# Redesigning a nanobody against a Methanocrinis HEAT repeat protein

The target was a HEAT repeat domain-containing protein from Methanocrinis.

Target sequence: MPSFIDEMNDTTAGLVLDLKYGPPEMRLDAAHALGETGDQRAVGPLIDALKDDDWMVREAIKDAVKKIRAEQLPARR

Starting nanobody (the binder), numbered sequentially along its chain: QVQLQESGGGLVQAGDSLRLSCAASGRTFNAEMMGWFRQAPGKEREFVAGIRWNKGRRHYADFVKGRFTISRDNVKNTVYLQMNSLKPEDTAVYYCAAIGLVEVGKEGKLTEYWGQGTQVTVSS

Structure prediction before any mutation:
């Protein structure tokens, strides 16, 4: 029953903080996890992070934004 | 609204320790992290350390890792920055921040609430 798995299931806000303030591998994992949440609240922070110094992190961010926006539900007719 | 009150700054000598405190009050802000930033004259404000609201995951900037420790008192809604082995390069105004995610339209934005800052001066 490893507790660090529970920490990886943080809220969207927690993942956004990992994306902004974490080391490269944490930022990469956070970008992937945010994409998996489907939470539109992550899109702004993801876009703000596109200037990341790490090439792989930038690609993960782009993929996450595309995934979240592709899963958007209609707001109304 | 969140109100942040910093304390603990001052003038110390190189090698000394100093402990900063920041008390948060207010019930309408749902901060995910509290932390510390600093700004030296002529420089941009830079991240120093942060601690997540729940379960206390900590983040440190590379330049302070090992010398500074962030901690939190959950009962008092207070965060502390223990600064050891201070160097003249650590001279700056230190700002407490509460950081949370809010919605702006459909997409979120990190929002920061800042204290007024406390001066730390390290003489050689």
């Amino acid at each position: 029953m490893p507790s660090f798995i529970d920490e990886m299931n943080d809220t969207t806000a927690g993942l956004v903080l990992d994306l902004k303030y974490g080391p490269p591998e944490m930022r990469l994992d956070a970008a992937h996890a945010l994409g998996e949440t489907g939470d539109q609240r992550a899109v702004g922070p993801l876009i703000d992070a596109l200037k990341d110094d790490d090439w792989m992190v930038r690609e993960a961010i782009k993929d996450a934004v595309k995934k979240i926006r592709a899963e958007q539900l209609p707001a109304r007719r | 609204q969140v109100q942040l009150q910093e304390s603990g700054g001052g003038l110390v000598q190189a090698g000394d320790s100093l402990r900063l405190s920041c008390a948060a009050s207010g019930r309408t802000f749902n901060a995910e992290m509290m932390g510390w930033f600093r700004q030296a004259p002529g420089k941009e404000r830079e991240f120093v350390a942060g601690i997540r609201w729940n379960k206390g995951r900590r983040h440190y900037a590379d330049f302070v890792k090992g010398r500074f420790t962030i901690s939190r008192d959950n009962v008092k809604n207070t965060v502390y920055l223990q600064m050891n082995s201070l160097k003249p390069e650590d001279t700056a105004v230190y700002y407490c921040a509460a950081i949370g995610l809010v919605e702006v339209g459909k997409e979120g934005k990190l929002t920061e609430y800042w204290g007024q800052g406390t001066q730390v001066t390290v003489s050689s």

All the structures and outcomes here were computed, and none was measured in an experiment.

## G108N

With G108N in place, the binder was predicted to engage the target far worse than the starting design, which remained the current lead. The CDR3 glycine had grazed the target's Q40, R41, G44 and P45. With asparagine, no reliable complex could be modelled. A polar amide may have been a poor fit against these helical residues.

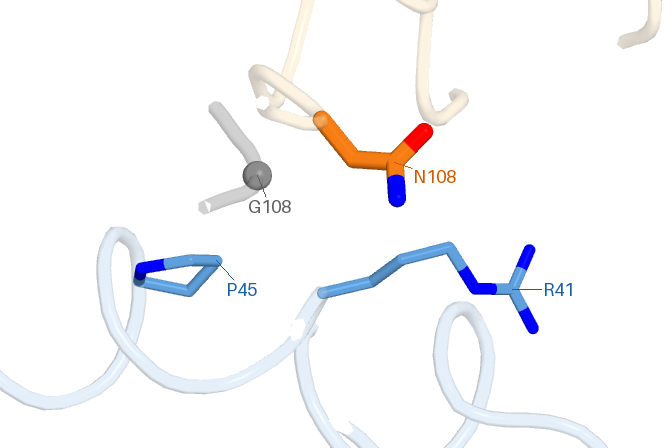
G108N beside target R41 and P45, with the old side chain gray, the new one orange and target residues blue. Each close-up shows one of several predicted models, with close polar atoms joined by dashes; the discussion ignores those that don't recur across predictions.

## N30G + M33F + L101V + E107T

This combination reduced predicted affinity and was dropped. In CDR1, N30 had made no lasting contact, while M33 had rested against target L17 and Y21. In CDR3, L101 had covered target T12, A13, R41 and P45, and E107 had reached V43 and R69. The variant gave no dependable pose, and no single swap could be blamed.

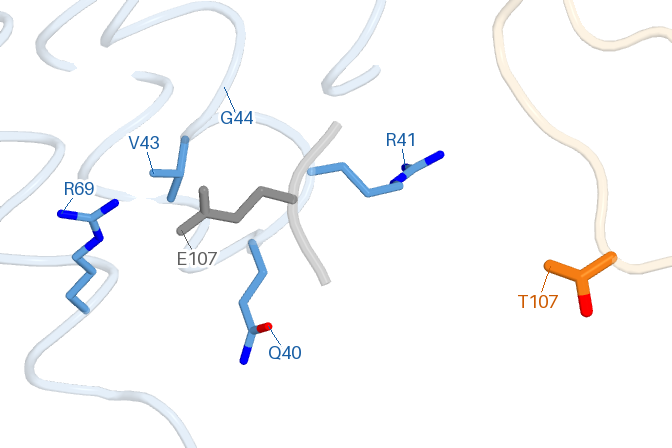
E107T laid onto the earlier design's pose, with target Q40, R41, V43, G44 and R69.

## E107T

With E107T alone, predicted binding went up, making this the current lead. The glutamate had leaned on target V43 and formed a salt bridge with R69. Threonine instead sat against G44 and hydrogen-bonded to the backbone of Q40 and G44. A short hydroxyl gripping the helix apparently outweighed a flexible ion pair, even though binder L101 lost touch with target R41 and P45.

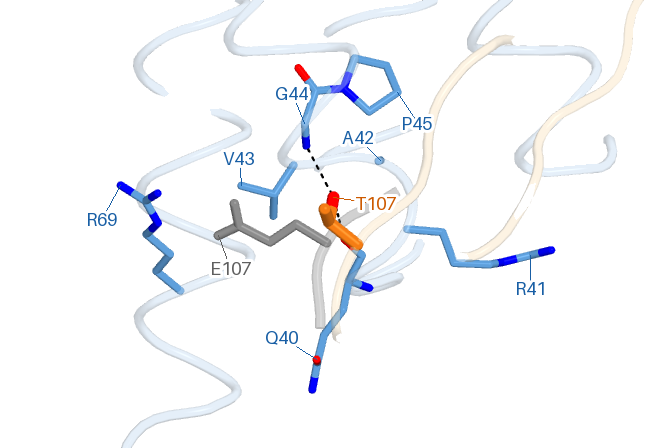
E107T beside target Q40 through P45 and R69.

## R52L + I99R + L101I + E103G

Given these swaps, the binder was expected to bind far worse, and they were discarded. R52 in CDR2 had formed salt bridges with target D10 and D18. In CDR3, I99 had lain against target L17 and Y21, L101 against T12 and A13, and E103 against R41. No credible complex emerged. Removing a charge from an acidic patch and adding one to a hydrophobic patch were both plausible causes.

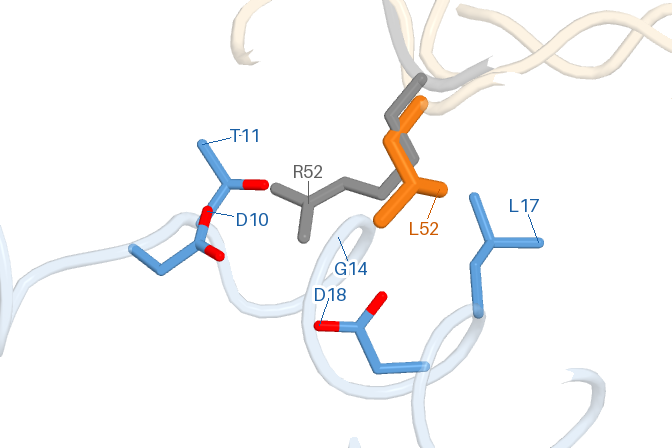
R52L laid onto the earlier design's pose, with target D10, T11, G14, L17 and D18.

## E32D + L101V + K106G + G108L

Set against the current lead, this variant was a stronger predicted binder and replaced it. G108 had shared a backbone hydrogen bond with target R41. Leucine kept that bond and added contacts with T12, R41 and P45, suggesting that this spot welcomed a nonpolar side chain where asparagine had fared badly.

The pose shifted, and binder V101 touched target A13 and L17 instead of T12 and A13. In CDR1, D32 gave up most of the glutamate's contact with target A13, G14 and L17, while CDR3 position 106 stayed peripheral. Binder R52 and R57 lost their salt bridges to target D10. The gain belonged to the group.

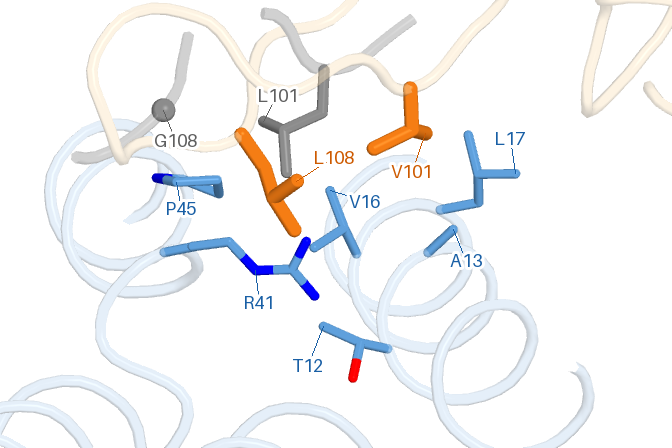
G108L and L101V with target T12, A13, V16, L17, R41 and P45.

## E103V + T107S

With this pair, the binder ended up binding worse in the model, so the current lead stayed. Valine still touched target R41 but could not keep the salt bridge E103 now made there. T107 had been hydrogen-bonding to the R41 backbone, whereas serine only brushed the area. The pose moved, and either lost bond could have mattered.

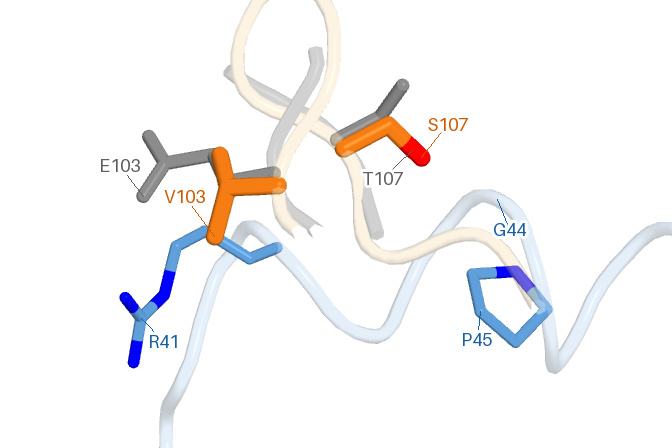
E103V and T107S beside target R41, G44 and P45.

## E103T

With E103T in place, predicted engagement was about as good as before, and the current lead kept its glutamate. Threonine stayed against target R41 and replaced the salt bridge with a hydrogen bond. A negative charge therefore seemed dispensable here.

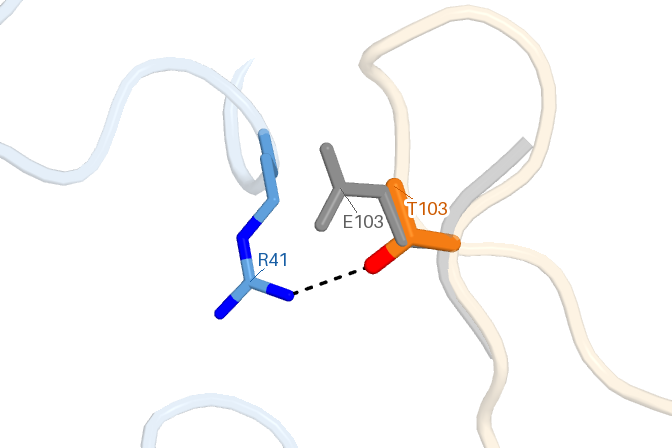
E103T beside target R41.

## E103L

E103L lowered predicted affinity and was not kept. Leucine touched target R41 but offered its charged tip no polar partner, which may explain why it fared worse than threonine. Elsewhere, binder T107 gained a hydrogen bond to the target's G44 backbone, and binder H59 lost contact with target Y21.

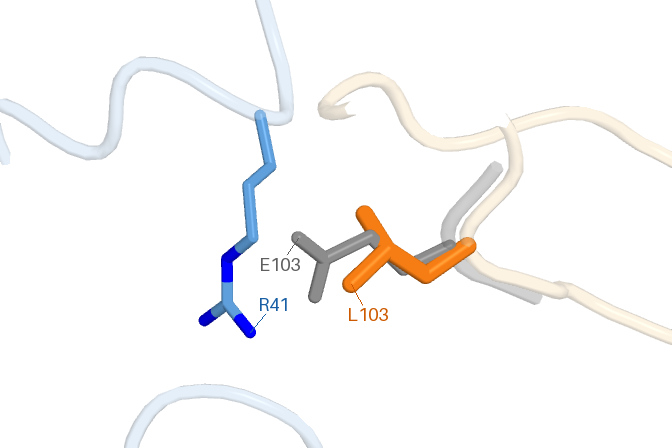
E103L beside target R41.

## D32I + K55N + T107K + L108F

Predicted binding went down with this set, leaving the current lead unchanged. I32 reached target I5, E7 and L17, where aspartate had hardly touched. F108 added target I5 and A13 to leucine's contacts, and N55 in CDR2 grazed E7 where lysine had been free. K107, however, lost threonine's backbone hydrogen bond and placed a positive charge near target R41. That made it a suspect, although it was not tested alone.

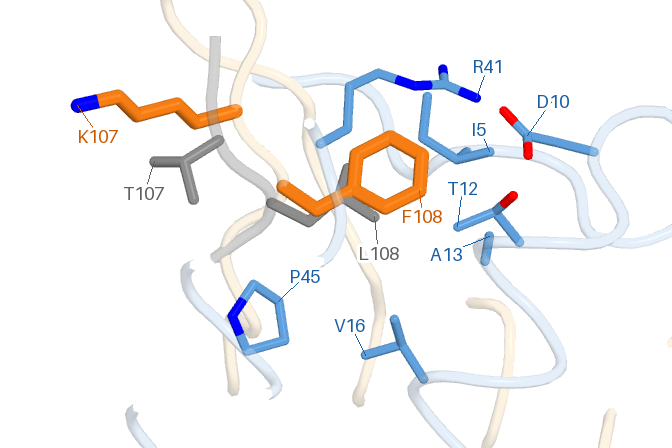
L108F and T107K with target I5, D10, T12, A13, V16, R41 and P45.

## E103Y

Given E103Y, the binder was expected to bind worse, and the swap was dropped. Tyrosine lay against target R41 without replacing the salt bridge, and the pose shifted. Its hydroxyl made no hydrogen bond there, perhaps because the large ring held it in the wrong place.

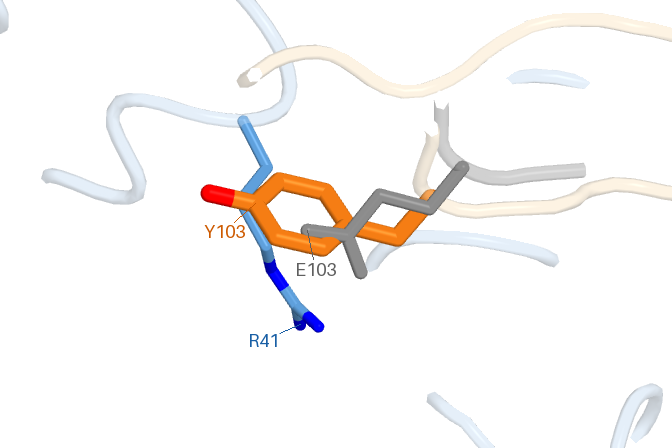
E103Y beside target R41.

## D32N + K55N + R57K

This variant was a stronger predicted binder than the current lead and took over. D32 had only skimmed target L17, but asparagine settled against it and hydrogen-bonded to the backbone of I5. Unlike aspartate, it could donate a hydrogen bond, and it brought no negative charge near the target's acidic N-terminal loop.

In CDR2, the previously unengaged position 55 now hydrogen-bonded to target E7 and touched M8, while K57 preserved the salt bridge to D18. A better hold on the loop probably helped, though the swaps were not separated.

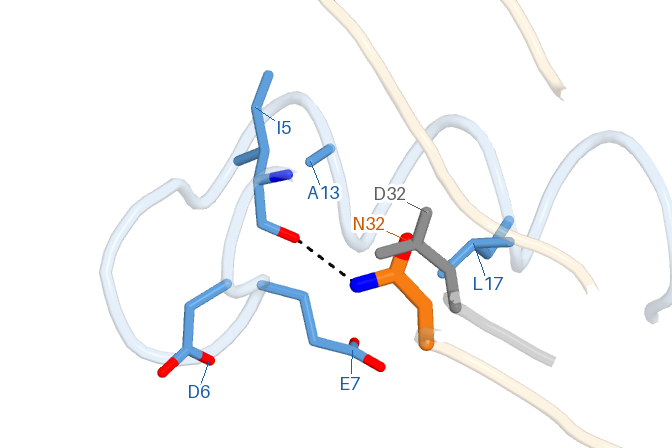
D32N with target I5, D6, E7, A13 and L17.

## L108F

With L108F alone, the binder ended up with about the same predicted binding, and leucine was retained. Phenylalanine kept the backbone hydrogen bond to target R41 and the contacts with T12, A13 and R41, while extending to I5, D10 and P45. The site evidently had room for a ring, but the wider footprint brought no clear benefit.

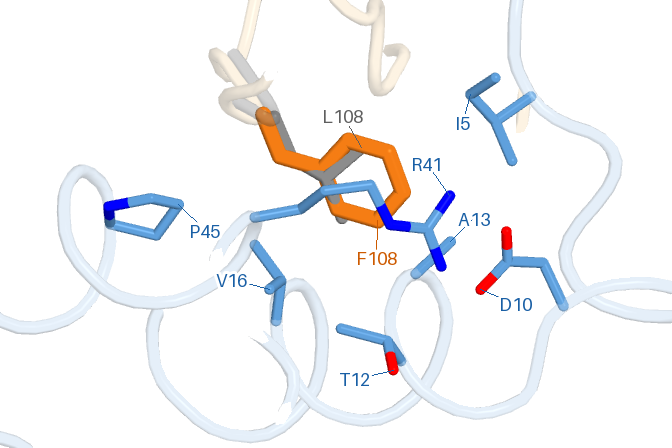
L108F with target I5, D10, T12, A13, V16, R41 and P45.

## E103D + E112K

With these CDR3 swaps in place, the target was predicted to be engaged better, and the design became the current lead. The contacts did not explain why. D103 lost the salt bridge to target R41, and K112 lost the glutamate's hydrogen bond to Y21, leaving both only lightly in touch. Binder Y113 gained contact with target P2, but T107 lost its bond to the R41 backbone.

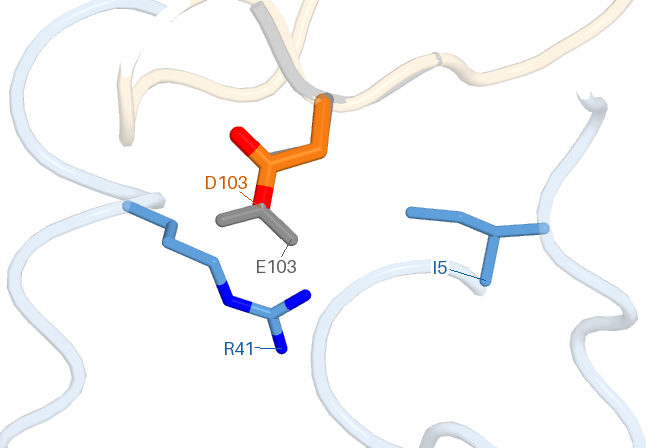
E103D beside target I5 and R41.

## R52Q + N54M + H59N + G106Q

These swaps reduced predicted affinity and were set aside. R52 had formed salt bridges with target E7 and D18 and a hydrogen bond to the G14 backbone. Glutamine managed only a hydrogen bond to D18 and contact with L17. Also in CDR2, M54 lost asparagine's hydrogen bond to target D6, and N59 traded contact with M26 for a bond to D18. Position 106 remained marginal.

The pose shifted, breaking the bonds from binder N32 and V101 to the target's I5 backbone. A looser hold on the N-terminal loop was a likely cost.

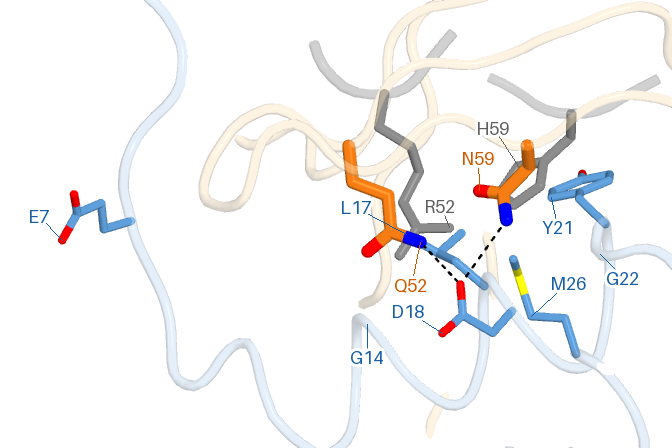
R52Q and H59N with target E7, G14, L17, D18, Y21, G22 and M26.

## M33G + R52I

Predicted binding went down here, so the current lead stood. Glycine gave up methionine's contact with target Y21. Isoleucine touched target L17 and D18 but could not replace arginine's polar bonds. The binder repositioned, and its N32 and N54 lost their hydrogen bonds to target I5 and D6. Every design lacking R52 had fared worse, though always with other swaps present.

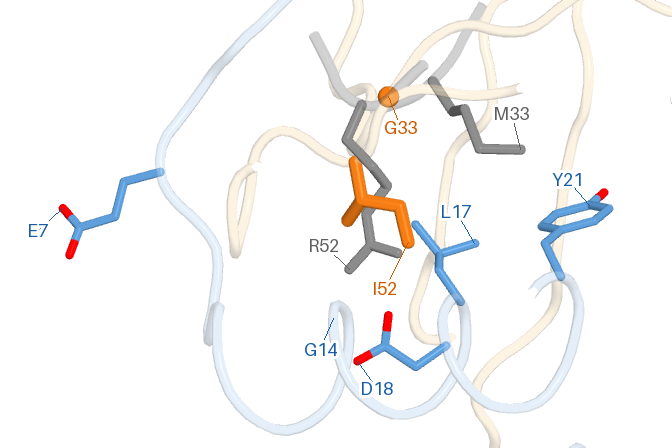
R52I and M33G with target E7, G14, L17, D18 and Y21.

## Y113A

Given Y113A, the binder was expected to bind about the same, and the tyrosine stayed. This CDR3 ring had rested on target P2 and F4, which alanine no longer reached. Binder N30 picked up contact with F4, so either it compensated or the ring had contributed little.

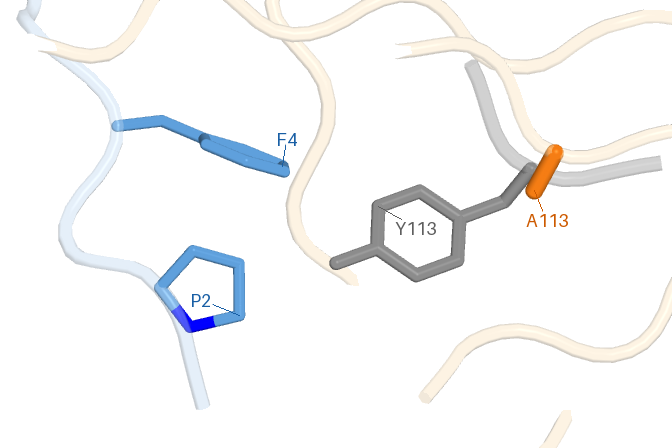
Y113A beside target P2 and F4.

## L110W

Set against the current lead, L110W was a far weaker predicted binder and was rejected. The CDR3 leucine had nestled against target V16 and K20. Tryptophan kept those contacts, reached P45 and D48, and hydrogen-bonded to the V16 backbone. The added contacts did not explain the drop, although the bulky ring may have strained the fit between the helices.

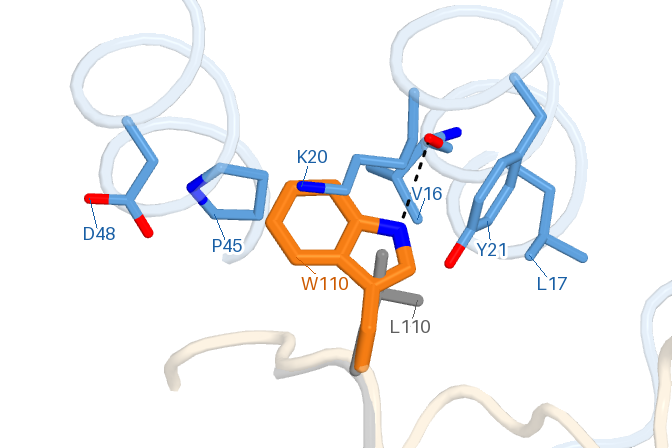
L110W with target V16, L17, K20, Y21, P45 and D48.

## The resulting nanobody

The best design overall was the one produced by E103D + E112K. It carried E32N + K55N + R57K + L101V + E103D + K106G + E107T + G108L + E112K relative to the start. It was predicted to bind far better than the starting nanobody, with a confidently modelled interface.

Final sequence: QVQLQESGGGLVQAGDSLRLSCAASGRTFNANMMGWFRQAPGKEREFVAGIRWNNGKRHYADFVKGRFTISRDNVKNTVYLQMNSLKPEDTAVYYCAAIGVVDVGGTLKLTKYWGQGTQVTVSS

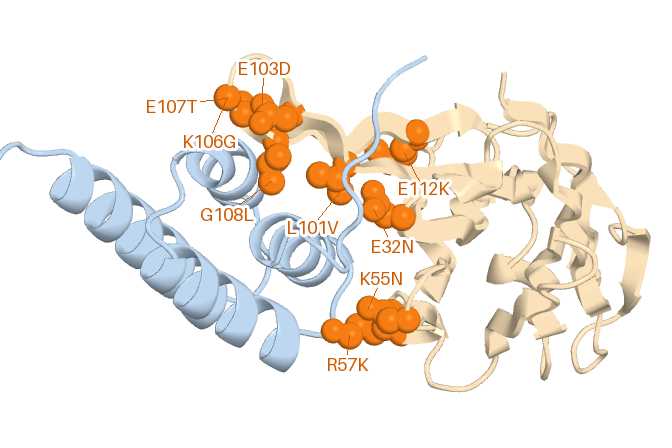
The whole final complex, with the target pale blue, the binder pale orange and side chains that differ from the start as orange spheres.

## What this target wants from a binder

The predictions favored hydrophobic and aromatic cover for the target's central helix. Binder M33, F37, F47, H59 and I99 surrounded target Y21, while V101 covered A13 and L17, and L110 met V16 and K20. Beside that patch, they favored positive charges: binder R52 for target E7 and D18, and lysine or arginine at 57 for D18.

At the target's N-terminal loop, the favored design made hydrogen bonds from binder N32 and the V101 backbone to I5, and from N54 to D6. Near target R41, the predictions favored leucine or phenylalanine at binder position 108, threonine at 107, and a small polar or acidic residue at 103.

They argued against asparagine at 108, large hydrophobic residues at 103, tryptophan at 110 and, less directly, the loss of R52. Extra contacts alone did not reliably improve predicted binding.